Interviewer: Which surface of the target, the head-tail adaptor protein from Actinomadura, does this 70-residue minibinder cover?

The target sequence is MGNPVGAVMGLLAATLGPDSLTVIQPGPTDAHGDPAGPDARALVAGCQVQPAGSTENNDSGDTVTTRMRVYAPAYAPVTATSRIEWNTLPWDVEGEPQVWPGPTGAPHHMEFVIVRTTG

The starting binder is SLEMEKKVLAVLKKVFGDKYKDFMKENGEDVRRFLSMMTTKEQVASFLEFIFKQHGSEEQEKEALRLLGL

Modelled complex:
């Protein structure tokens, strides 16, 4: 029986929220941009995902960009190049994740925005 | 990174002592996966805090951080 990392690693982070997400570190690509090795994947439990707005791009008339703000444990292995799977959908990380100390020595967290464009 | 993973695992083995094998039996796949993906000292320090709050002591956490220069 394998325990998901989120179940073991999520106890401390349960104070942030009930959401789990998968962090994906893309594997290497060749000169054509095709995969040349596997992605690395880690499930992070105890996150909180909140709406951060949606915009409609009227230049094309058909695209919507949805943003979600994520609060995650500070150990979450998220970088600006990470991809996120959450709510069964793929998301990109927007900008650089920010690490914040907790009040009075409470567990640290990180904050970042994920974005998905549909259309 | 793989290098970071190896360094941290060696420190966990030293600090946990006799409890290391049981800890890694239950948590090792997950620990290795997280460590291999970490790129910052802050991520590692936060992870060690999480590990020792769940499975050890504050003194063990401080010793692990000292051994890693964190």
């Amino acid at each position: 029986m394998g325990n998901p990392v989120g179940a073991v690693m999520g106890l401390l982070a349960a104070t942030l929220g009930p959401d789990s997400l998968t962090v994906i570190q893309p594997g290497p690509t060749d000169a054509h941009g095709d995969p040349a090795g596997p992605d690395a994947r880690a499930l992070v439990a105890g996150c909180q995902v909140q709406p951060a707005g949606s915009t409609e791009n009227n230049d094309s008339g058909d695209t919507v960009t949805t943003r979600m703000r994520v609060y995650a444990p500070a150990y979450a292995p998220v970088t600006a190049t990470s991809r996120i799977e959450w709510n069964t959908l793929p998301w990109d990380v927007e900008g650089e994740p920010q690490v914040w100390p907790g009040p009075t020595g409470a567990p640290h967290h990180m904050e970042f925005v994920i974005v998905r464009t549909t259309g | 990174s793989l290098e970071m993973e190896k360094k941290v695992l060696a420190v966990l083995k030293k600090v946990f002592g006799d409890k290391y094998k049981d800890f890694m039996k239950e948590n090792g796949e997950d620990v290795r996966r997280f460590l291999s993906m970490m790129t910052t000292k802050e991520q590692v320090a936060s992870f060690l805090e999480f590990i020792f709050k769940q499975h050890g002591s504050e003194e063990q956490e401080k010793e692990a951080l000292r051994l890693l220069g964190l």

Designer: A largely nonpolar patch of loops and strands. The binder's second helix lies against target V5, V23, A40 to A42, V44, Y75 and P77. Its third helix covers target M9, L11, L12 and A74 to A76. All structures and binding effects discussed here are computed, not measured.

Interviewer: How does the first trial, F47->A, compare with the starting binder as the reference?

Designer: It underperforms badly in silico. Binder F47, in the third helix, rests against target M9 and Y75, and with alanine there is no reliable bound model. Removing the ring probably leaves a hole between those nonpolar side chains.

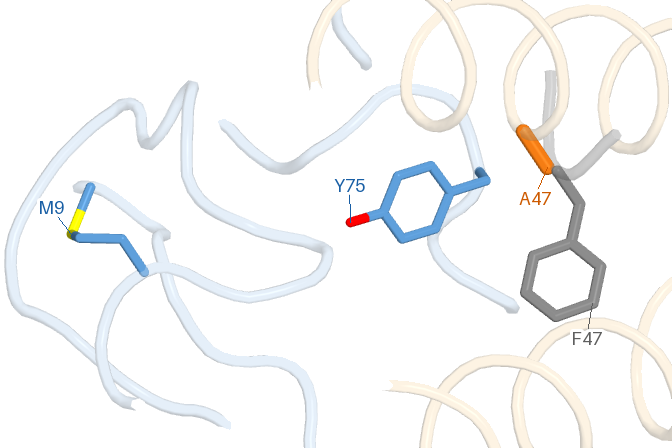
F47->A near target M9 and Y75, with the old side chain gray, the new one orange and target residues blue. Only one of the repeated predictions is pictured each time, with dashes for its possible hydrogen bonds; the text counts only contacts that most of the models share.

Interviewer: What about M37->L + K53->E?

Designer: Predicted affinity is lower. Binder M37, in the second helix, spreads over target V23, A40, R41, A42 and P77, while K53, in the third, only grazes target P107. The variant cannot be placed confidently. Branched leucine may fit less well than flexible methionine, but the charge reversal could also matter.

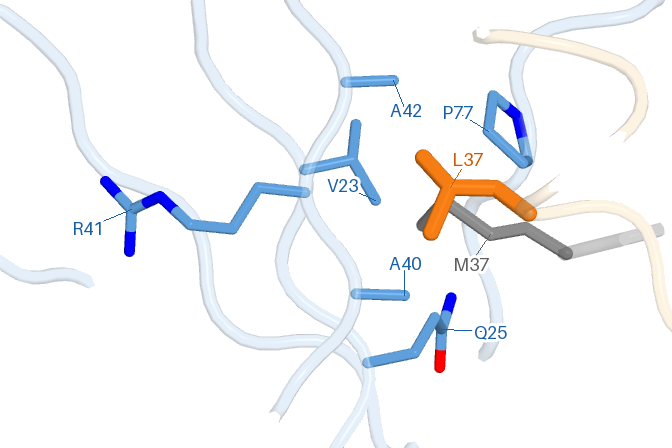
M37->L with target V23, Q25, A40, R41, A42 and P77.

Interviewer: And M37->L + S46->W?

Designer: Predicted affinity is far lower, again without a dependable pose. Binder S46, in the third helix, touches target A74 and Y75 and hydrogen-bonds to the Y75 backbone. Tryptophan is much bulkier, though the simultaneous loss of methionine prevents singling it out.

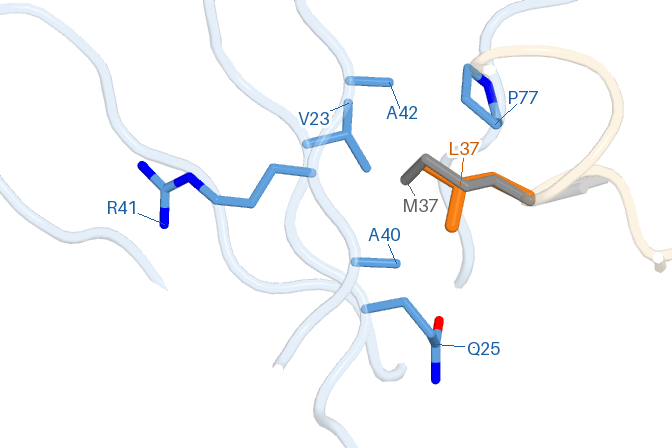
M37->L beside target V23, A40 to A42 and P77.

Interviewer: What does F50->Y do?

Designer: It performs about the same in silico. This third-helix ring keeps target L12 and Y75 and trades M9 for L11. The added hydroxyl seems tolerated without offering anything.

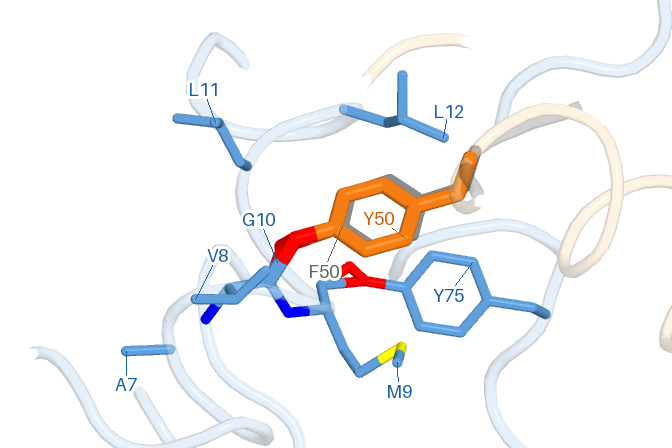
F50->Y with target A7 to L12 and Y75.

Interviewer: And N27->L, in the second helix?

Designer: Predicted affinity is essentially unchanged. The asparagine only brushes target V8, and leucine finds no lasting contact, so its greasier side chain apparently goes unused.

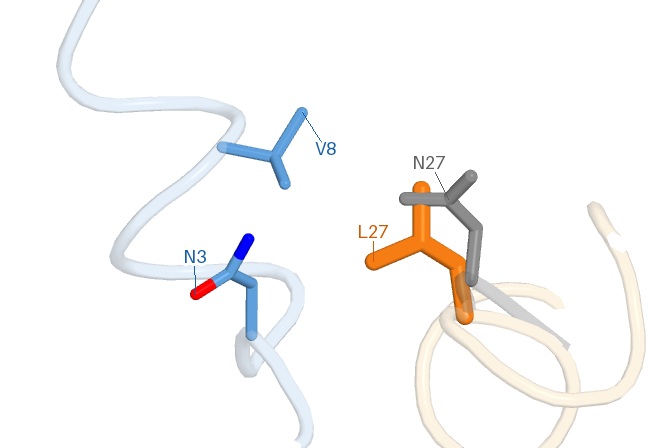
N27->L near target N3 and V8.

Interviewer: How about R33->N + M38->F?

Designer: The pair underperforms by a wide margin in silico and yields no trustworthy complex. In the reference, second-helix R33 lies along target R41 and A42 and hydrogen-bonds to the R41 backbone, while loop residue M38 touches target Y75. Either the shorter reach or the stiffer ring could be responsible.

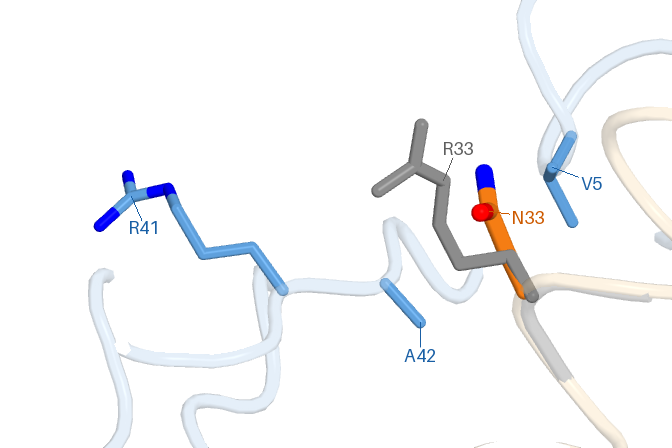
R33->N, with the variant laid onto the earlier design's pose, near target V5, R41 and A42.

Interviewer: What happens with D30->S + F50->W?

Designer: Predicted affinity drops steeply. Binder D30, in the second helix, meets target V5, and F50 sits against target M9, L12 and Y75. The variant's placement is uncertain. Tryptophan may be too large where tyrosine fits, although serine's effect is not separated.

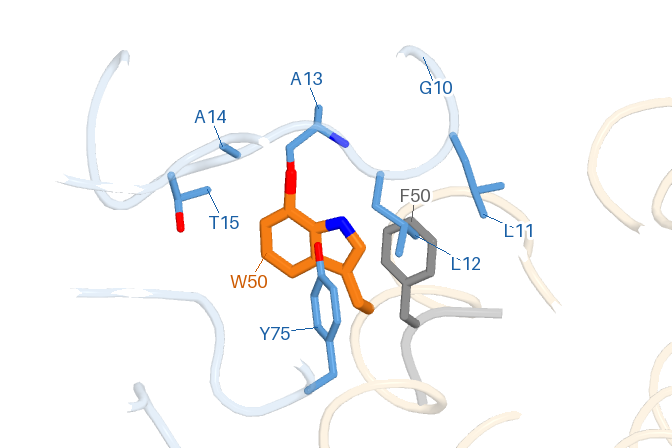
F50->W with target G10 to T15 and Y75.

Interviewer: And R33->N + F50->A?

Designer: This outperforms the starting binder in silico and becomes the reference. N33 keeps the hydrogen bond to the target R41 backbone but gives up arginine's packing. A50 still touches target L12 and Y75, though not M9. The pose shifts: binder F23, N27 and V31 gain target L11, while binder Q43 stops packing against Y75. Removing the ring plausibly lets the helices settle differently, but neither mutation is tested alone.

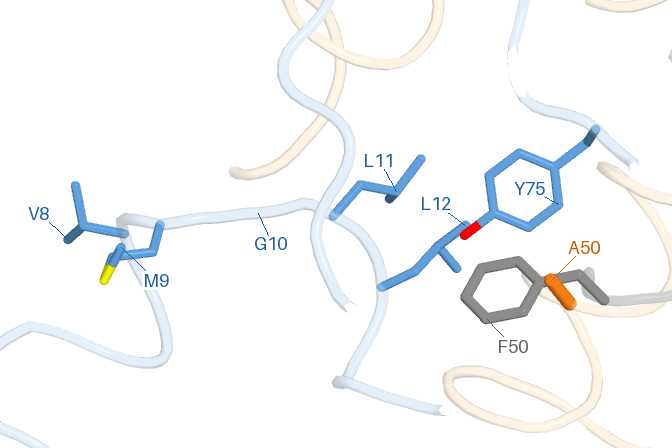
F50->A with target V8 to L12 and Y75.

Interviewer: From there, what does D30->L + F47->Y give?

Designer: Lower predicted affinity. L30 settles against target L11, which the aspartate hardly reaches, but Y47 keeps only target Y75, losing phenylalanine's contacts with L11 and L12. Binder F23 and V31 also leave L11, and M37 leaves target I24. Gains at target P107 and Y75 apparently do not compensate. A hydroxyl may suit those leucines poorly, though either mutation could contribute.

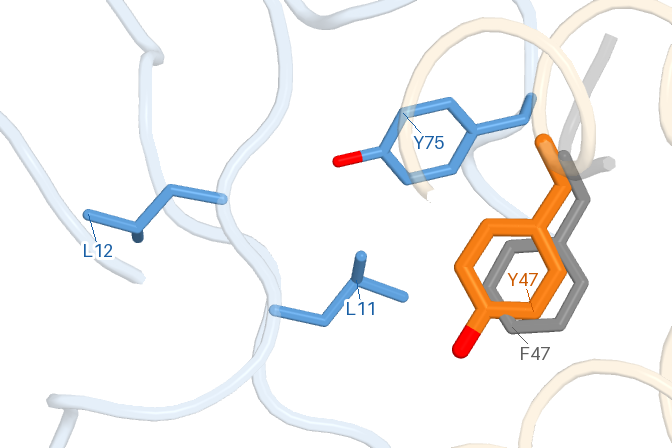
F47->Y with target L11, L12 and Y75.

Interviewer: What about F34->R?

Designer: It underperforms severely in silico. Binder F34, in the second helix, fills the space among target A42, V44, Y75 and P77, and arginine gives no credible pose. Burying a charge among those residues is probably costly.

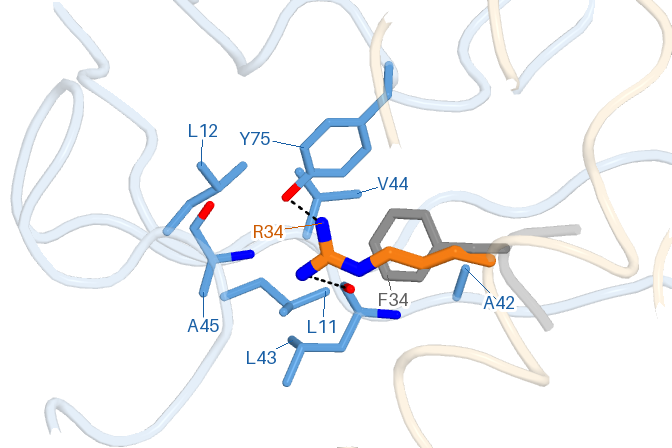
F34->R with target L11, L12, A42 to A45 and Y75.

Interviewer: And F34->L?

Designer: Predicted affinity is higher, making this the new reference. Leucine keeps target A42 and P77 but gives up V44 and Y75. Elsewhere, binder Q43 regains Y75 and M37 loses target I24. The contacts alone do not explain the gain; perhaps a smaller, still nonpolar side chain seats more easily.

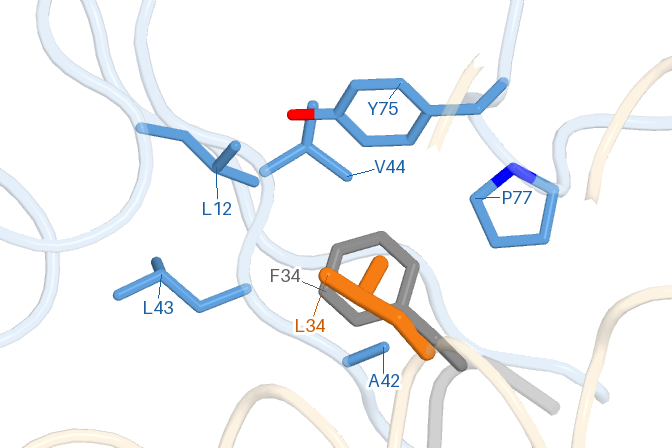
F34->L with target L12, A42 to V44, Y75 and P77.

Interviewer: How does S46->W fare by itself?

Designer: It is level with the reference in silico. Serine now touches only target Y75, whereas tryptophan also reaches A74, V99 and H108. There is evidently room for a ring, but binder Q43 loses its packing on Y75, which may offset the benefit.

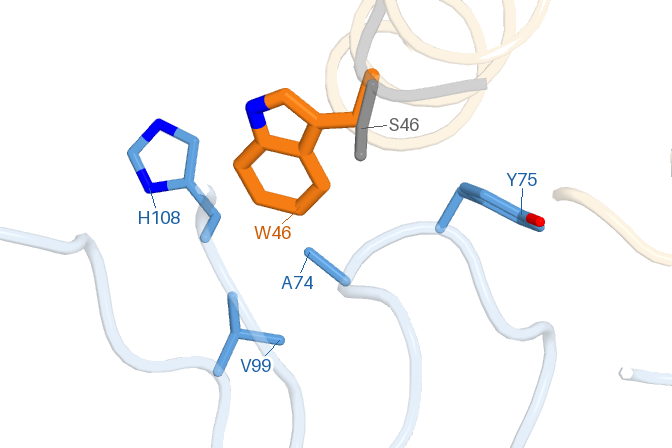
S46->W with target A74, Y75, V99 and H108.

Interviewer: What about Q43->N, in the third helix?

Designer: It underperforms in silico. Glutamine leans on target Y75 and hydrogen-bonds to the A76 backbone. The shorter asparagine bonds to the Y75 backbone instead and loses the packing. Although binder S46 gains target A74, glutamine's reach seems to serve better here.

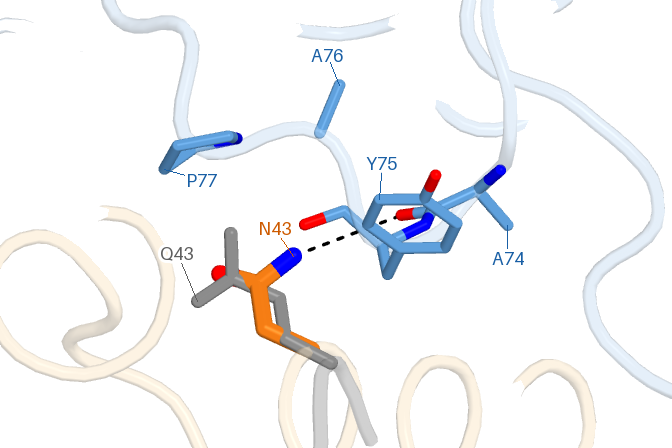
Q43->N with target A74 to P77.

Interviewer: And M38->F + S46->Y?

Designer: The pair outperforms the reference in silico and replaces it. F38 keeps methionine's contact with target Y75, while Y46 extends beyond Y75 to A74, V99 and H108. Binder N27 gains target G10 and a hydrogen bond to the L11 backbone, and binder E49 gains target P107. Binder Q43 loses Y75 and A76, and Q54 loses target A13. Wider aromatic coverage may help, but tryptophan reaches the same residues without a gain, so tyrosine cannot take sole credit.

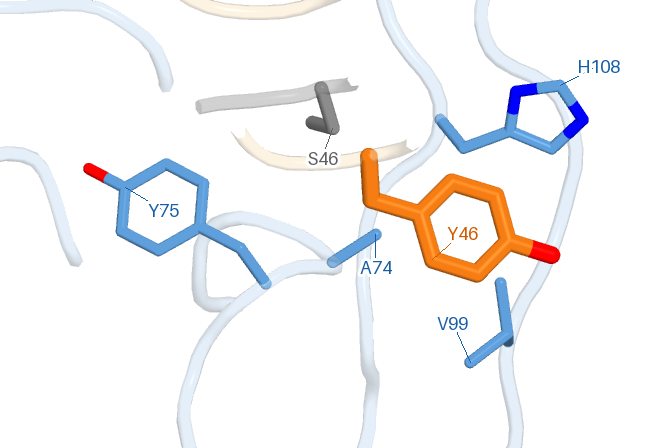
S46->Y with target A74, Y75, V99 and H108.

Interviewer: What does F16->T + K53->Y do?

Designer: Predicted affinity hardly moves, so the reference stays. Position 16, in the first helix, has no stable target contact with either residue. Y53 adds target A106 to lysine's contact with P107, but binder N27 loses target G10 and its bond to L11, perhaps evening things out.

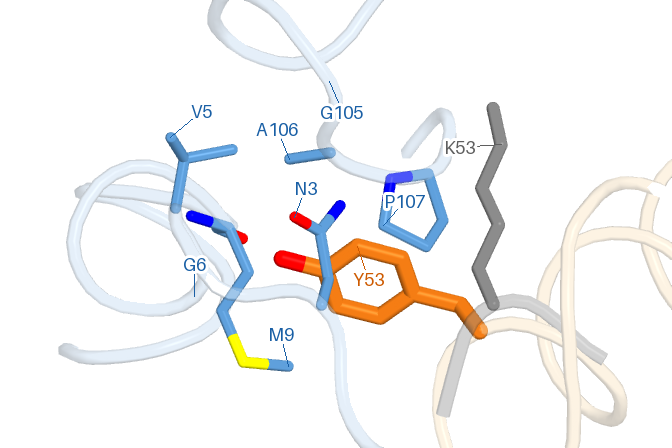
K53->Y, with the old binder laid onto the new pose, near target M9 and G105 to P107.

Interviewer: And L34->Y + A50->L?

Designer: Predicted affinity is much lower, and no convincing complex emerges. In the reference, L34 touches target A42, Y75 and P77, and A50 touches Y75. Enlarging both may crowd that target tyrosine, and Y34 also brings a hydroxyl into a nonpolar site.

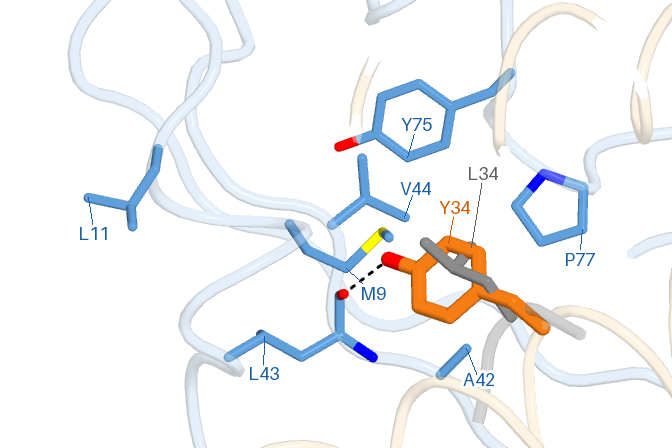
L34->Y with target M9, L11, A42 to V44, Y75 and P77.

Interviewer: How about E26->L + A50->K?

Designer: It underperforms heavily in silico. L26, in the second helix, reaches target V8 where glutamate has no regular partner, and K50 adds target L12 to alanine's Y75. Binder Q43 returns to Y75 and Y46 trades target V99 for P107, while binder N27 loses G10 and E49 loses P107. Lysine's charge beside nonpolar residues is a plausible cost, though it is not isolated.

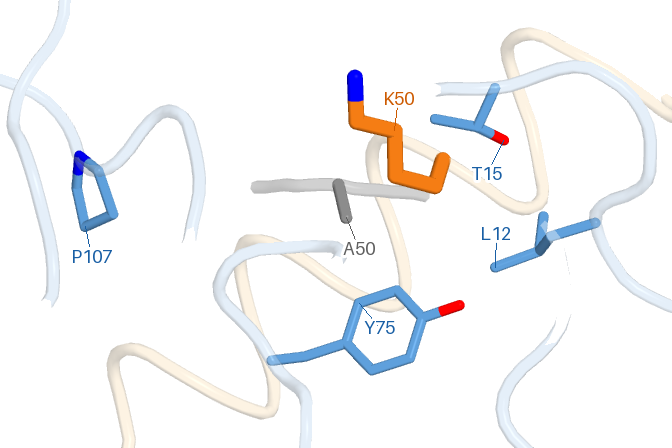
A50->K with target L12, T15, Y75 and P107.

Interviewer: And E26->K + F47->S?

Designer: Predicted affinity falls sharply, with no reliable pose. Binder E26 makes no persistent target contact, whereas F47 lies against target Y75. Losing that ring is the likelier cause, given the result with alanine alone.

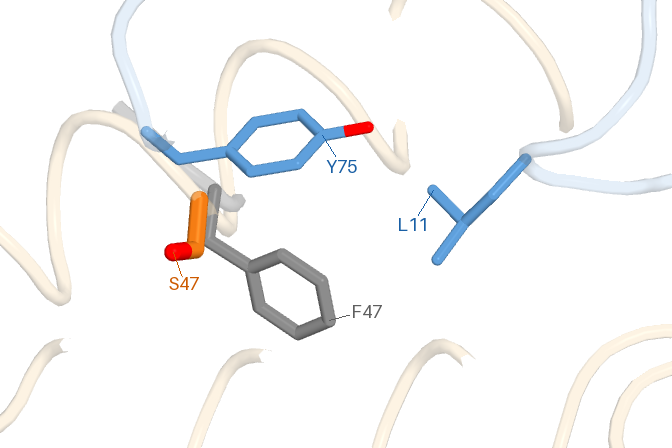
F47->S, with the variant laid onto the earlier design's pose, near target L11 and Y75.

Interviewer: Which design is best overall?

Designer: The one carrying R33->N + F34->L + M38->F + S46->Y + F50->A. Its predicted affinity is far higher than the starting binder's, and its interface is confidently modelled.

Its sequence is SLEMEKKVLAVLKKVFGDKYKDFMKENGEDVRNLLSMFTTKEQVAYFLEAIFKQHGSEEQEKEALRLLGL

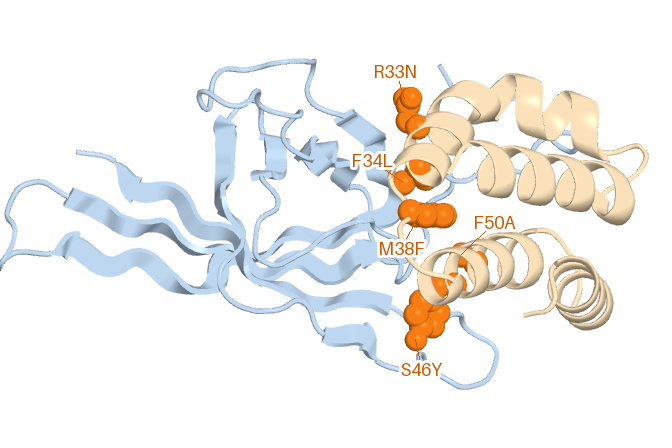
The whole final complex, with the target pale blue, the binder pale orange and side chains that differ from the start as orange spheres.

Interviewer: What does this target want from a binder?

Designer: The predictions favor nonpolar cover around target Y75, supplied by binder L34, F38, Y46, F47 and A50. They favor phenylalanine at 47 and leucine at 34. Position 46 accepts an aromatic ring reaching target V99 and H108, and the best design has a small residue at 50. Binder M37 spans target V23, Q25, A40 to A42 and P77, and both variants replacing it underperform in silico.

At the edges, binder F23 covers target L11, while N27, H55 and E49 hydrogen-bond to target L11, G10 and H108 respectively, making use of exposed backbone.

The predictions argue against a small residue at 47, arginine at 34 and shortening Q43 in the design where it contacts the target. Less certainly, since these come in pairs, they disfavor tyrosine at 34 or 47 and tryptophan, leucine or lysine at 50. Context matters too: R33->N and M38->F underperform together in the starting binder, yet both belong to the design with the highest predicted affinity.